Biochemist: The target is leucyl/phenylalanyl-tRNA--protein transferase from Deinococcus radiodurans, and the site spans helices, strands and loops.

The target sequence is: MLAHMPAARTFLQHPDPLTREIAEGYAGGSFLMDNGDGLRWYGVPGRALVPLTEDAGLHVARRMRRELKHFRPSVDLAFDEVIAGCRGHLPGSPERDGEWISDELVEIYQHLHTTGLAHSFEVWQGDELAGGVLGLALGGAFIAESKFHRLTNGSKAALIHLAEHLDRQGFALLDAQIQNPHLATLGVYEVTDKEYRRLLRRALALDVEL

The starting antibody Fv is: VH: QVQLQESGPGLVKPSQTLSLTCSFSGFSLSTEGVGVGWIRQPSGKGLEWLAYIYWDDDKSYNPSLKSRLTISKDTSKNQVSLKITSVTAADTAVYFCARDLEYDFRGWYKFDYWGQGTLVTVSS VL: DIQMTQSTSSLSASVGDRVTITCRASQGISNYLSWYQQKPGKAVKLLIYAASTLQSGVPSRFSGSGSGTDYTLTISSLQQEDFATYFCQQYYSYPWTFGQGTKLEIK

Structure prediction before any mutation:
């Protein structure tokens, strides 16, 4: 105990009040957004979860499996660029209407990155940042906050590589929050809020690292 | 400018296959995050989504209709097609295609551009 | 599934009137709501997304408000071209569902 604390407990008991507050909100099953009226906590009745493996239901077409080999994954190499991409502010990224990542939320993510809660997952083609995922790692749960691409299939490749990376690291949960028709084609499924909270509690007890 | 246009047969006999085409301009279905969906509106009723197809050829179908629906795309022609097999009077509706943009997990999803709709009547 | 209910199927108003159209969700949808305008023979137009955000190119007389389960579309000064049917749609939980529409009749 004195030499190591499980990753979720580290943030839930963190000396930094902001890190502790954000970790508590996510551990309770909420997520943070700014819909133009300031930062607010949100929840959904059906929480979208990404299967970590094809055996668990992740759909990776044979063509996409071949294309994945051209995308090199990394962790925390381009955090600020991943945030900018998720806001549509990188060259080659699509312009985004209805930006929910406000300037204030950017500052929060940057702060959480310094305390180890927020992370970026990148995919590269050669020297090009092709896409990425911005998220929070809380115990064995990864809450995928946002994603982007600069090159075709970059965000899809980032999500699939992330799922496989999380599986190798022993994570239990990849949380996409809100279902949509394209995520459904990848095998993303919904659980009730009650079931999500049960799964989250078990994931938070895991002692794994991104 | 983004535009979508539906075309269809107008009249189809029961038990036949209904084929619809969405032709669009001002965007490409090869761009990641871009999808085109089909929505219908029976007379005097609300809108009902049918199917989506995305840039990566991934497809989603309304579960209640899935066995009868086939969606496909021809990216070089900027077209998306929908087939509905074994039609009945319940399939009489105005059929719309619309663009769906999916960039993010929690982005504000919206059908930002729609076609004008094409009426299909199923009648013997 | 989340049901979207527009309790008024038809509404009559005069040019210049302030008009409100309501939409109720069967459970909270956290502002994950869009409004569409439908005119016969014309492309459906997106007016409002995120409950209150005006789509680019939409006249400022349109506005959206609400939270939780109750949402409204407001036209501050009705114009002749606003004769149409208006639909809400939720995208909070799959499957995405639409209200049955409110037909706005002028005069």
């Amino acid at each position: 105990m004195l030499a190591h604390m499980p990753a979720a407990r580290t943030f839930l008991q963190h000396p930094d009040p902001l890190t502790r507050e954000i970790a508590e909100g996510y551990a309770g099953g909420s997520f943070l957004m700014d819909n133009g009226d300031g930062l607010r906590w949100y929840g959904v009745p059906g929480r979208a979860l990404v299967p970590l493996t094809e055996d668990a239901g992740l759909h990776v077409a044979r063509r996409m499996r071949r294309e994945l080999k051209h995308f090199r994954p990394s962790v925390d190499l381009a955090f600020d660029e991943v945030i900018a991409g998720c806001r549509g502010h990188l060259p080659g990224s699509p312009e985004r209407d209805g930006e929910w990542i406000s300037d204030e939320l950017v500052e929060i993510y940057q702060h959480l990155h310094t305390t180890g809660l927020a992370h970026s997952f990148e995919v590269w083609q050669g020297d090009e940042l092709a896409g990425g995922v911005l998220g929070l790692a809380l115990g064995g749960a990864f809450i995928a906050e946002s994603k982007f691409h600069r090159l075709t299939n970059g965000s899809k490749a980032a999500l699939i590589h992330l799922a496989e990376h999380l599986d190798r690291q022993g994570f239990a949960l990849l949380d996409a929050q809100i279902q949509n028709p394209h995520l459904a084609t990848l095998g993303v499924y919904e659980v009730t809020d009650k079931e999500y909270r049960r799964l989250l509690r078990r994931a938070l007890a895991l002692d794994v690292e991104l | 400018q983004v535009q979508l246009q539906e075309s269809g047969p107008g009249l189809v006999k029961p038990s036949q296959t209904l084929s619809l085409t969405c032709s669009f301009s001002g965007f490409s279905l090869s761009t990641e995050g871009v999808g085109v969906g089909w929505i219908r509106q029976p007379s005097g009723k609300g809108l009902e989504w049918l199917a989506y197809i995305y840039w990566d050829d991934d497809k989603s179908y309304n579960p209640s209709l899935k066995s009868r629906l086939t969606i496909s795309k021809d990216t070089s022609k900027n077209q998306v097609s929908l087939k509905i097999t074994s039609v009945t009077a319940a399939d009489t509706a105005v059929y719309f295609c619309a663009r769906d943009l999916e960039y993010d997990f929690r982005g504000w999803y919206k059908f930002d551009y729609w076609g004008q709709g094409t009426l299909v009547t199923v009648s013997s | 599934d989340i049901q979207m209910t527009q309790s008024t199927s038809s509404l009559s108003a005069s040019v210049g009137d302030r008009v409100t159209i309501t939409c109720r969700a069967s459970q909270g949808i956290s502002n994950y709501l869009s409004w569409y305008q439908q005119k016969p023979g014309k492309a459906v137009k997106l007016l409002i997304y995120a409950a209150s955000t005006l789509q680019s190119g939409v006249p400022s007389r349109f506005s959206g408000s609400g939270s939780g389960t109750d949402y409204t579309l407001t036209i501050s000064s009705l114009q002749q071209e606003d004769f149409a049917t208006y639909f809400c749609q939720q995208y909070y939980s799959y499957p995405w569902t639409f209200g049955q529409g409110t037909k706005l009749e002028i005069k």

Structural biologist: Every structure and binding outcome here is predicted, with nothing measured. H: and L: mark the antibody's heavy and light chains, target residues have no prefix, and numbering is sequential along each chain. Each design builds on the incumbent, the best so far.

Biochemist: What do H:Y109R, H:K110E and L:S93K do?

Structural biologist: H:Y109 hydrogen-bonds to N180, H:K110 forms a salt bridge with D97, and L:S93 grazes P45 and E190. The predicted effect is probably negative. H:R109 takes over D97 but leaves N180, H:E110 has no lasting contact, and L:K93 rests against E190. Losing hydrogen bonds to N180, R96 and V44 may be the cost.

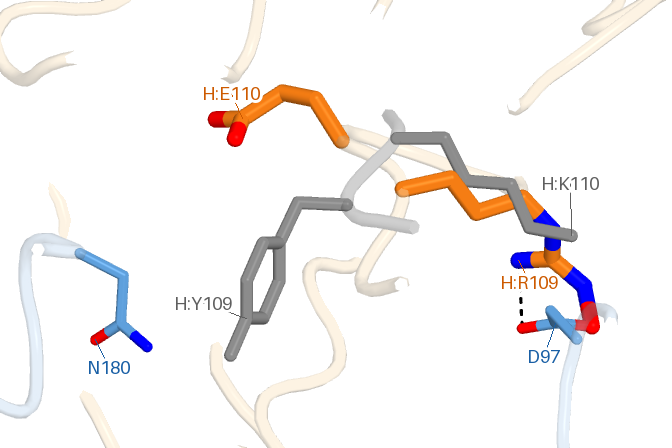
H:Y109R and H:K110E near D97 and N180, with old side chains gray, new ones orange and target residues blue. Only one of the repeated predictions is pictured each time, with dashes for its possible hydrogen bonds; the text goes by what most predictions agree on, which may be fewer bonds.

Biochemist: What about H:K110E with L:A50K and L:S93N?

Structural biologist: The starting H:K110 pairs with D97, L:A50 has no regular partner, and L:S93 skims P45 and E190. This is predicted to be neutral. L:K50 hydrogen-bonds to the G98 backbone, perhaps offsetting the lost D97 salt bridge, while L:N93 only brushes E190.

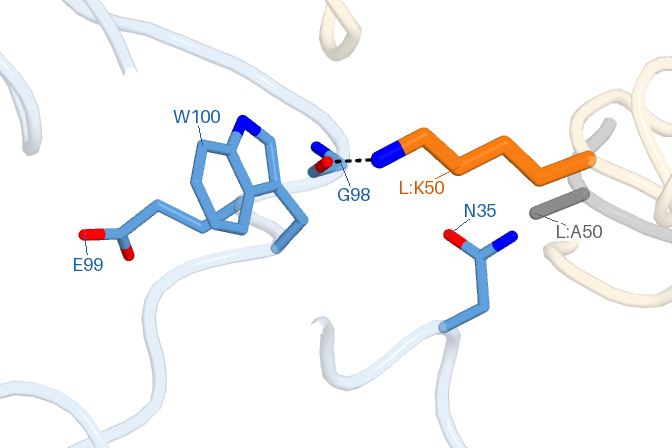
L:A50K beside N35, G98, E99 and W100.

Biochemist: And L:S93M alone?

Structural biologist: Replacing that serine at the fringe of P45 and E190 is predicted to be tolerated, without gain. Methionine lies against P45, a reasonable nonpolar match, but H:Y109 loses its hydrogen bond to N180, so the changes may cancel.

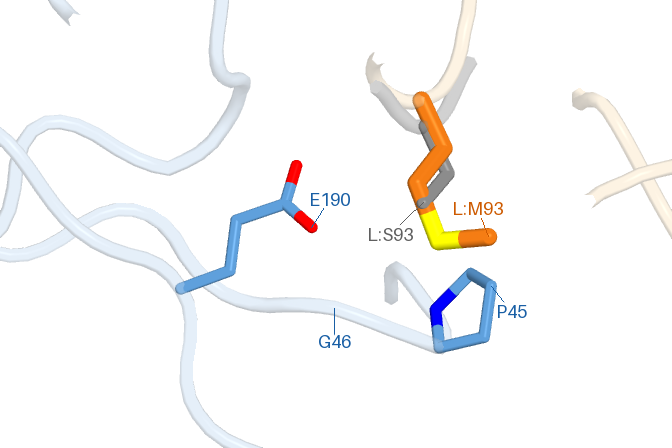
L:S93M with P45, G46 and E190.

Biochemist: How do H:G35Y, L:A50K and L:S93N fare?

Structural biologist: Neither H:G35 nor L:A50 engages the target consistently, and L:S93 just reaches P45 and E190. Predicted affinity is about unchanged, so the start remains the incumbent. H:Y35 finds no partner, L:K50 meets N35, and L:N93 hydrogen-bonds to E190. Light-chain contacts lost at D97, V44 and Q179 may balance those gains.

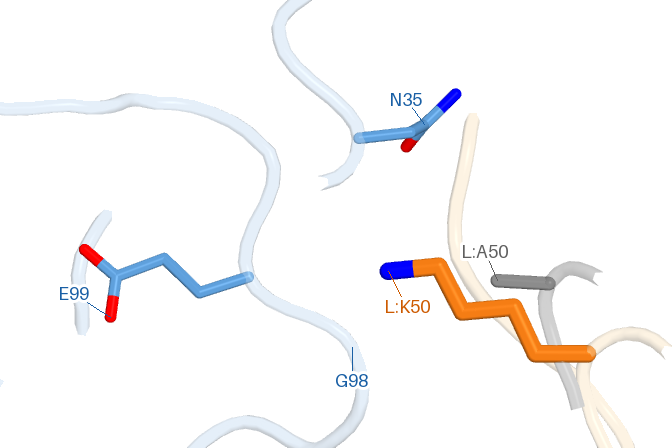
L:A50K near N35, G98 and E99.

Biochemist: What happens with H:D58E, L:Y94W and L:W96Y?

Structural biologist: H:D58 pairs with K156 and hydrogen-bonds to T185, L:Y94 touches Q179, and L:W96 covers N180 and P181. Predicted affinity increases greatly, making this the incumbent. H:E58 keeps the K156 salt bridge and hydrogen-bonds to H59, L:W94 spans Q179 and P181, and L:Y96 retains its predecessor's partners. Longer reach and a broader ring plausibly help, though no swap can be credited alone.

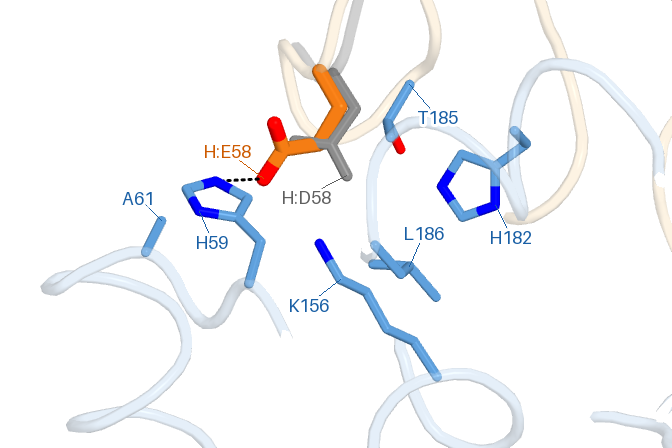
H:D58E among H59, K156, H182 and T185.

Biochemist: What does H:Y109P do on that background?

Structural biologist: H:Y109 now merely grazes D97, and the swap is predicted to be neutral. Proline makes no steady contact, suggesting that the tyrosine contributes little here. The incumbent stays.

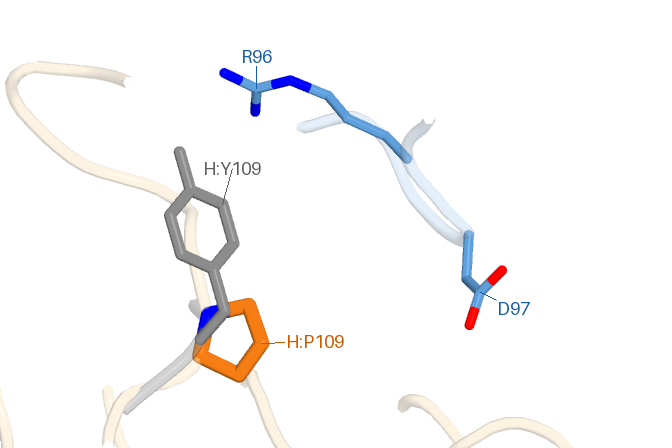
H:Y109P near R96 and D97.

Biochemist: And H:F105L with L:Q55E?

Structural biologist: H:F105 nestles among A144, S146, K147, L159, A176 and L183, while L:Q55 brushes D97. The pair is predicted to be tolerated, leaving the incumbent in place. Leucine loses L159 and A176 but keeps the rest, so a smaller hydrophobic group may suffice. L:E55 brings a like charge close to D97, without an evident net penalty.

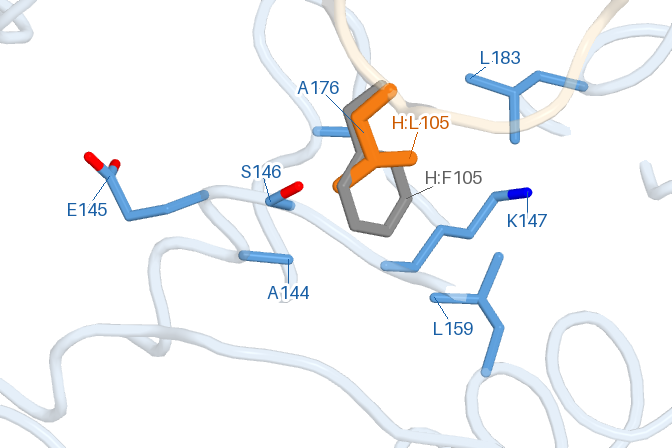
H:F105L amid A144, S146, K147, L159, A176 and L183.

Biochemist: How about H:Y109P, L:T53K and L:S93K?

Structural biologist: H:Y109 skims D97, L:T53 has no regular partner, and L:S93 lightly touches P45 and E190. This design is predicted to be advantageous and becomes the incumbent. L:K93 forms a salt bridge with E190, L:K53 grazes N35 and G36, and H:P109 stays disengaged. Charge pairing may explain the gain, since proline alone is neutral. However, L:S93K also appears in the probably negative first design, so its own contribution is uncertain.

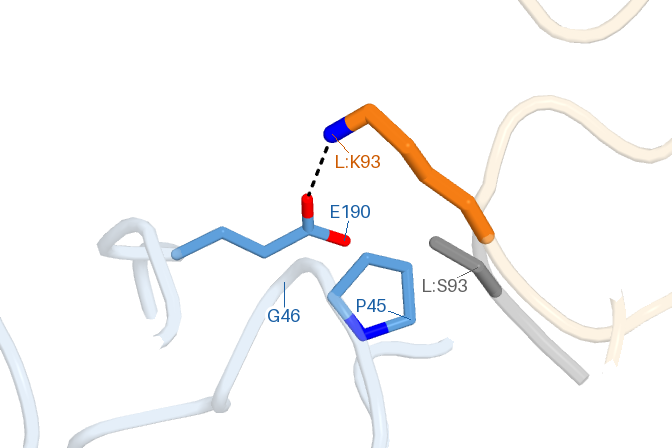
L:S93K beside P45, G46 and E190.

Biochemist: What follows from H:D100Y and H:K110D?

Structural biologist: H:D100 just reaches P181, and H:K110 by now lacks a steady partner. Predicted affinity decreases slightly, so the incumbent holds. H:Y100 leans on P181 and H:D110 stays free, but H:E58 loses its K156 salt bridge and H:E102 its N180 hydrogen bond. The added bulk may unsettle nearby polar contacts.

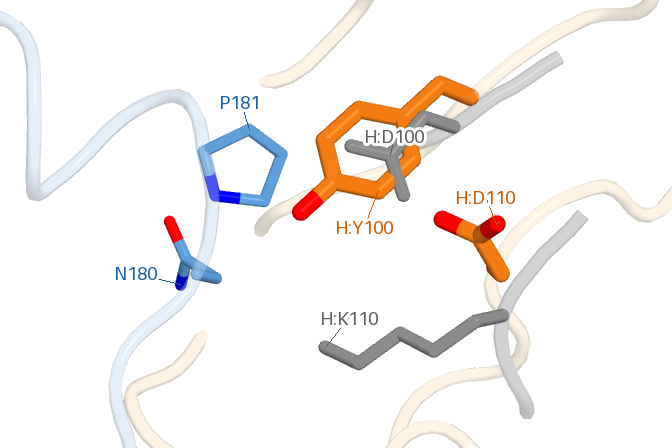
H:D100Y and H:K110D, shown with N180 and P181.

Biochemist: What about H:W55N with H:F105S?

Structural biologist: H:W55 hydrogen-bonds to N153 and lies against K156 and H182, while H:F105 fills the pocket lined by L159, A176 and L183. The pair is predicted to be severely damaging and is dropped. H:N55 scarcely reaches T152 and N153. H:S105 touches A176 and hydrogen-bonds to the backbone of A144, E145 and S146. Those bonds probably cannot repay the lost aromatic packing, though either swap could dominate.

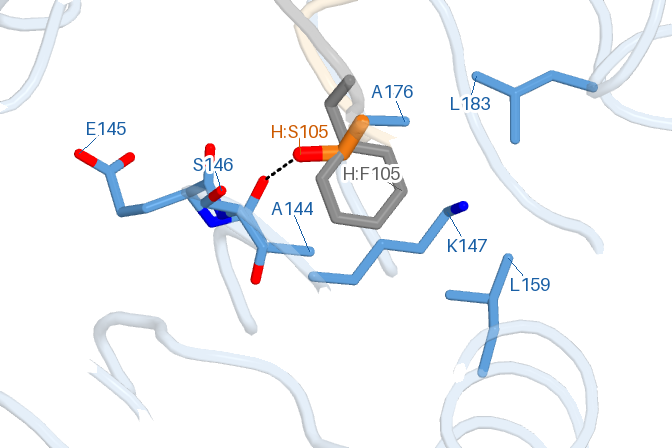
H:F105S amid A144, E145, S146, L159, A176 and L183.

Biochemist: And H:K110D by itself?

Structural biologist: The lysine has no lasting target contact. The swap is predicted to be slightly beneficial and joins the incumbent. Aspartate has no partner either, so direct contacts don't explain this. Elsewhere, H:Y54 gains a hydrogen bond to the H182 backbone, while H:R106 loses one to the E145 backbone. The comparison points to H:D100Y as the liability in the earlier pairing.

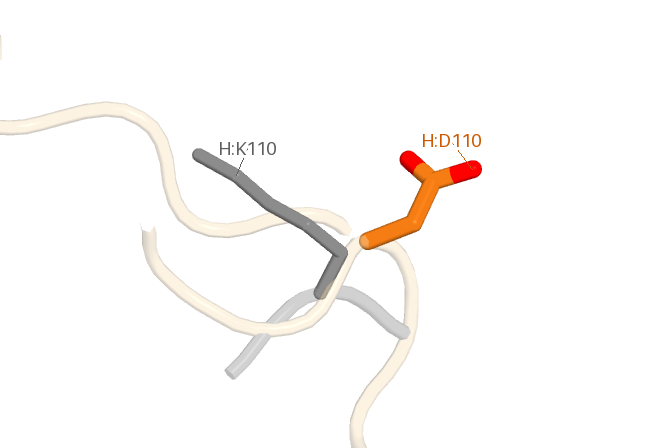
H:K110D, with no target residue close enough to draw.

Biochemist: What does L:A50R change?

Structural biologist: L:A50 now brushes N35. The predicted effect is negligible, and alanine stays. Arginine lies against N35 and hydrogen-bonds to it, but H:R106 loses packing against Q177, possibly an even trade.

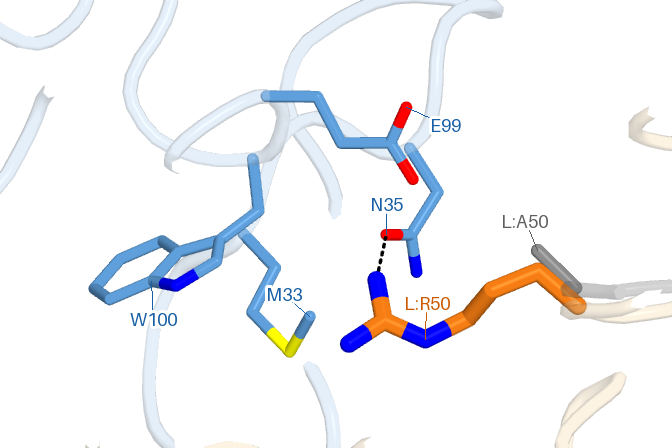
L:A50R near M33, N35, E99 and W100.

Biochemist: How do H:W55S, L:Q27K and L:K53L fare?

Structural biologist: H:W55 engages N153, K156 and H182, L:Q27 rests on P45, and L:K53 now forms a salt bridge with E99. Predicted affinity decreases sharply, so the incumbent stands. H:S55 and L:K27 lose steady contact, while L:L53 sits against polar N35 and D37. Both designs that shrink H:W55 suffer badly, suggesting its ring matters, but neither isolates it.

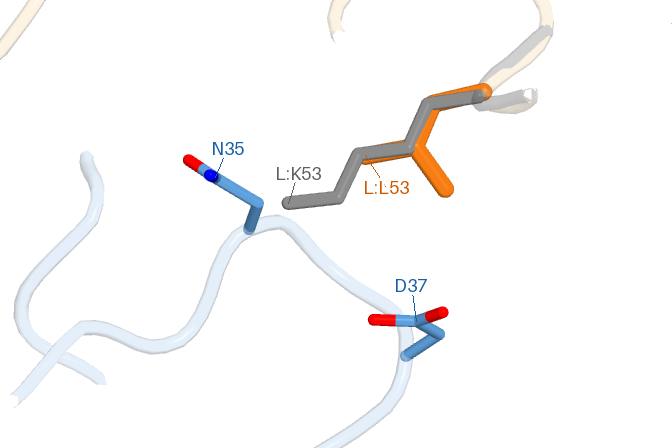
L:K53L beside N35 and D37, with the old binder laid onto the new pose.

Biochemist: And H:R106I with L:W94R?

Structural biologist: H:R106 lies against F31, M33 and W100, pairs with E145, and hydrogen-bonds to Q177 and the L32 backbone. L:W94 covers Q179 and P181, and its backbone hydrogen-bonds to E190. The swaps are predicted to be strongly deleterious. The antibody cannot be placed reliably, so new contacts are unknown. Isoleucine cannot supply arginine's charge or side-chain hydrogen bonds, and arginine lacks tryptophan's broad ring, so either loss could be responsible.

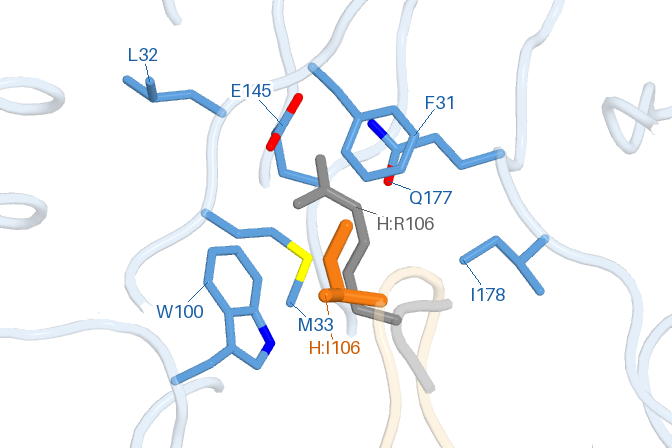
H:R106I with F31, L32, M33, W100, E145 and Q177.

Biochemist: Which design is best overall?

Structural biologist: The one carrying H:D58E, H:Y109P, H:K110D, L:T53K, L:S93K, L:Y94W and L:W96Y. Its predicted affinity increases greatly over the start, and its interface is modelled with confidence.

Its sequence is: VH: QVQLQESGPGLVKPSQTLSLTCSFSGFSLSTEGVGVGWIRQPSGKGLEWLAYIYWDDEKSYNPSLKSRLTISKDTSKNQVSLKITSVTAADTAVYFCARDLEYDFRGWPDFDYWGQGTLVTVSS VL: DIQMTQSTSSLSASVGDRVTITCRASQGISNYLSWYQQKPGKAVKLLIYAASKLQSGVPSRFSGSGSGTDYTLTISSLQQEDFATYFCQQYYKWPYTFGQGTKLEIK

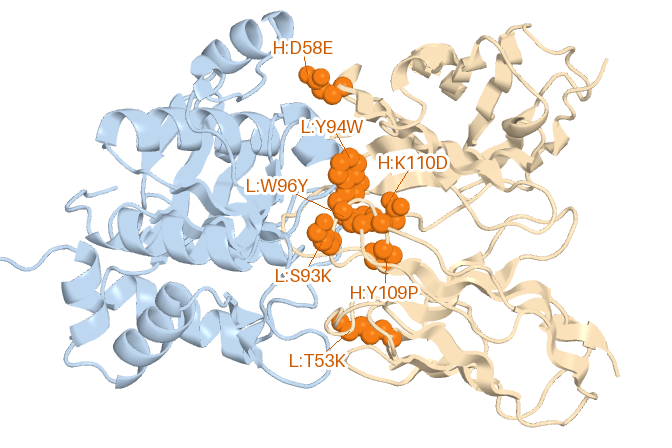
The final complex, with the target pale blue, the binder pale orange and side chains that differ from the start as orange spheres.

Biochemist: So what does this target want from a binder?

Structural biologist: The predictions favor a heavy-chain CDR3 that places a hydrophobic side chain, phenylalanine or leucine, at H:105, arginine at H:106 against E145, and aspartate at H:104 against R96. H:E32 holds the backbone from N153 to K156, although neither it nor H:D104 is varied here.

Around that core, they favor tryptophan at H:55, acids at H:56 and H:58 facing K156, and aromatic L:W94 and L:Y96 over Q179 to P181. Lysines at L:53 and L:93 complement E99 and E190. Most of this evidence comes from combined swaps.

They disfavor making H:55 and H:105 small and polar together, replacing H:R106 and L:W94 together and, mildly, putting tyrosine at H:100. Extra contacts from L:50 bring no predicted gain.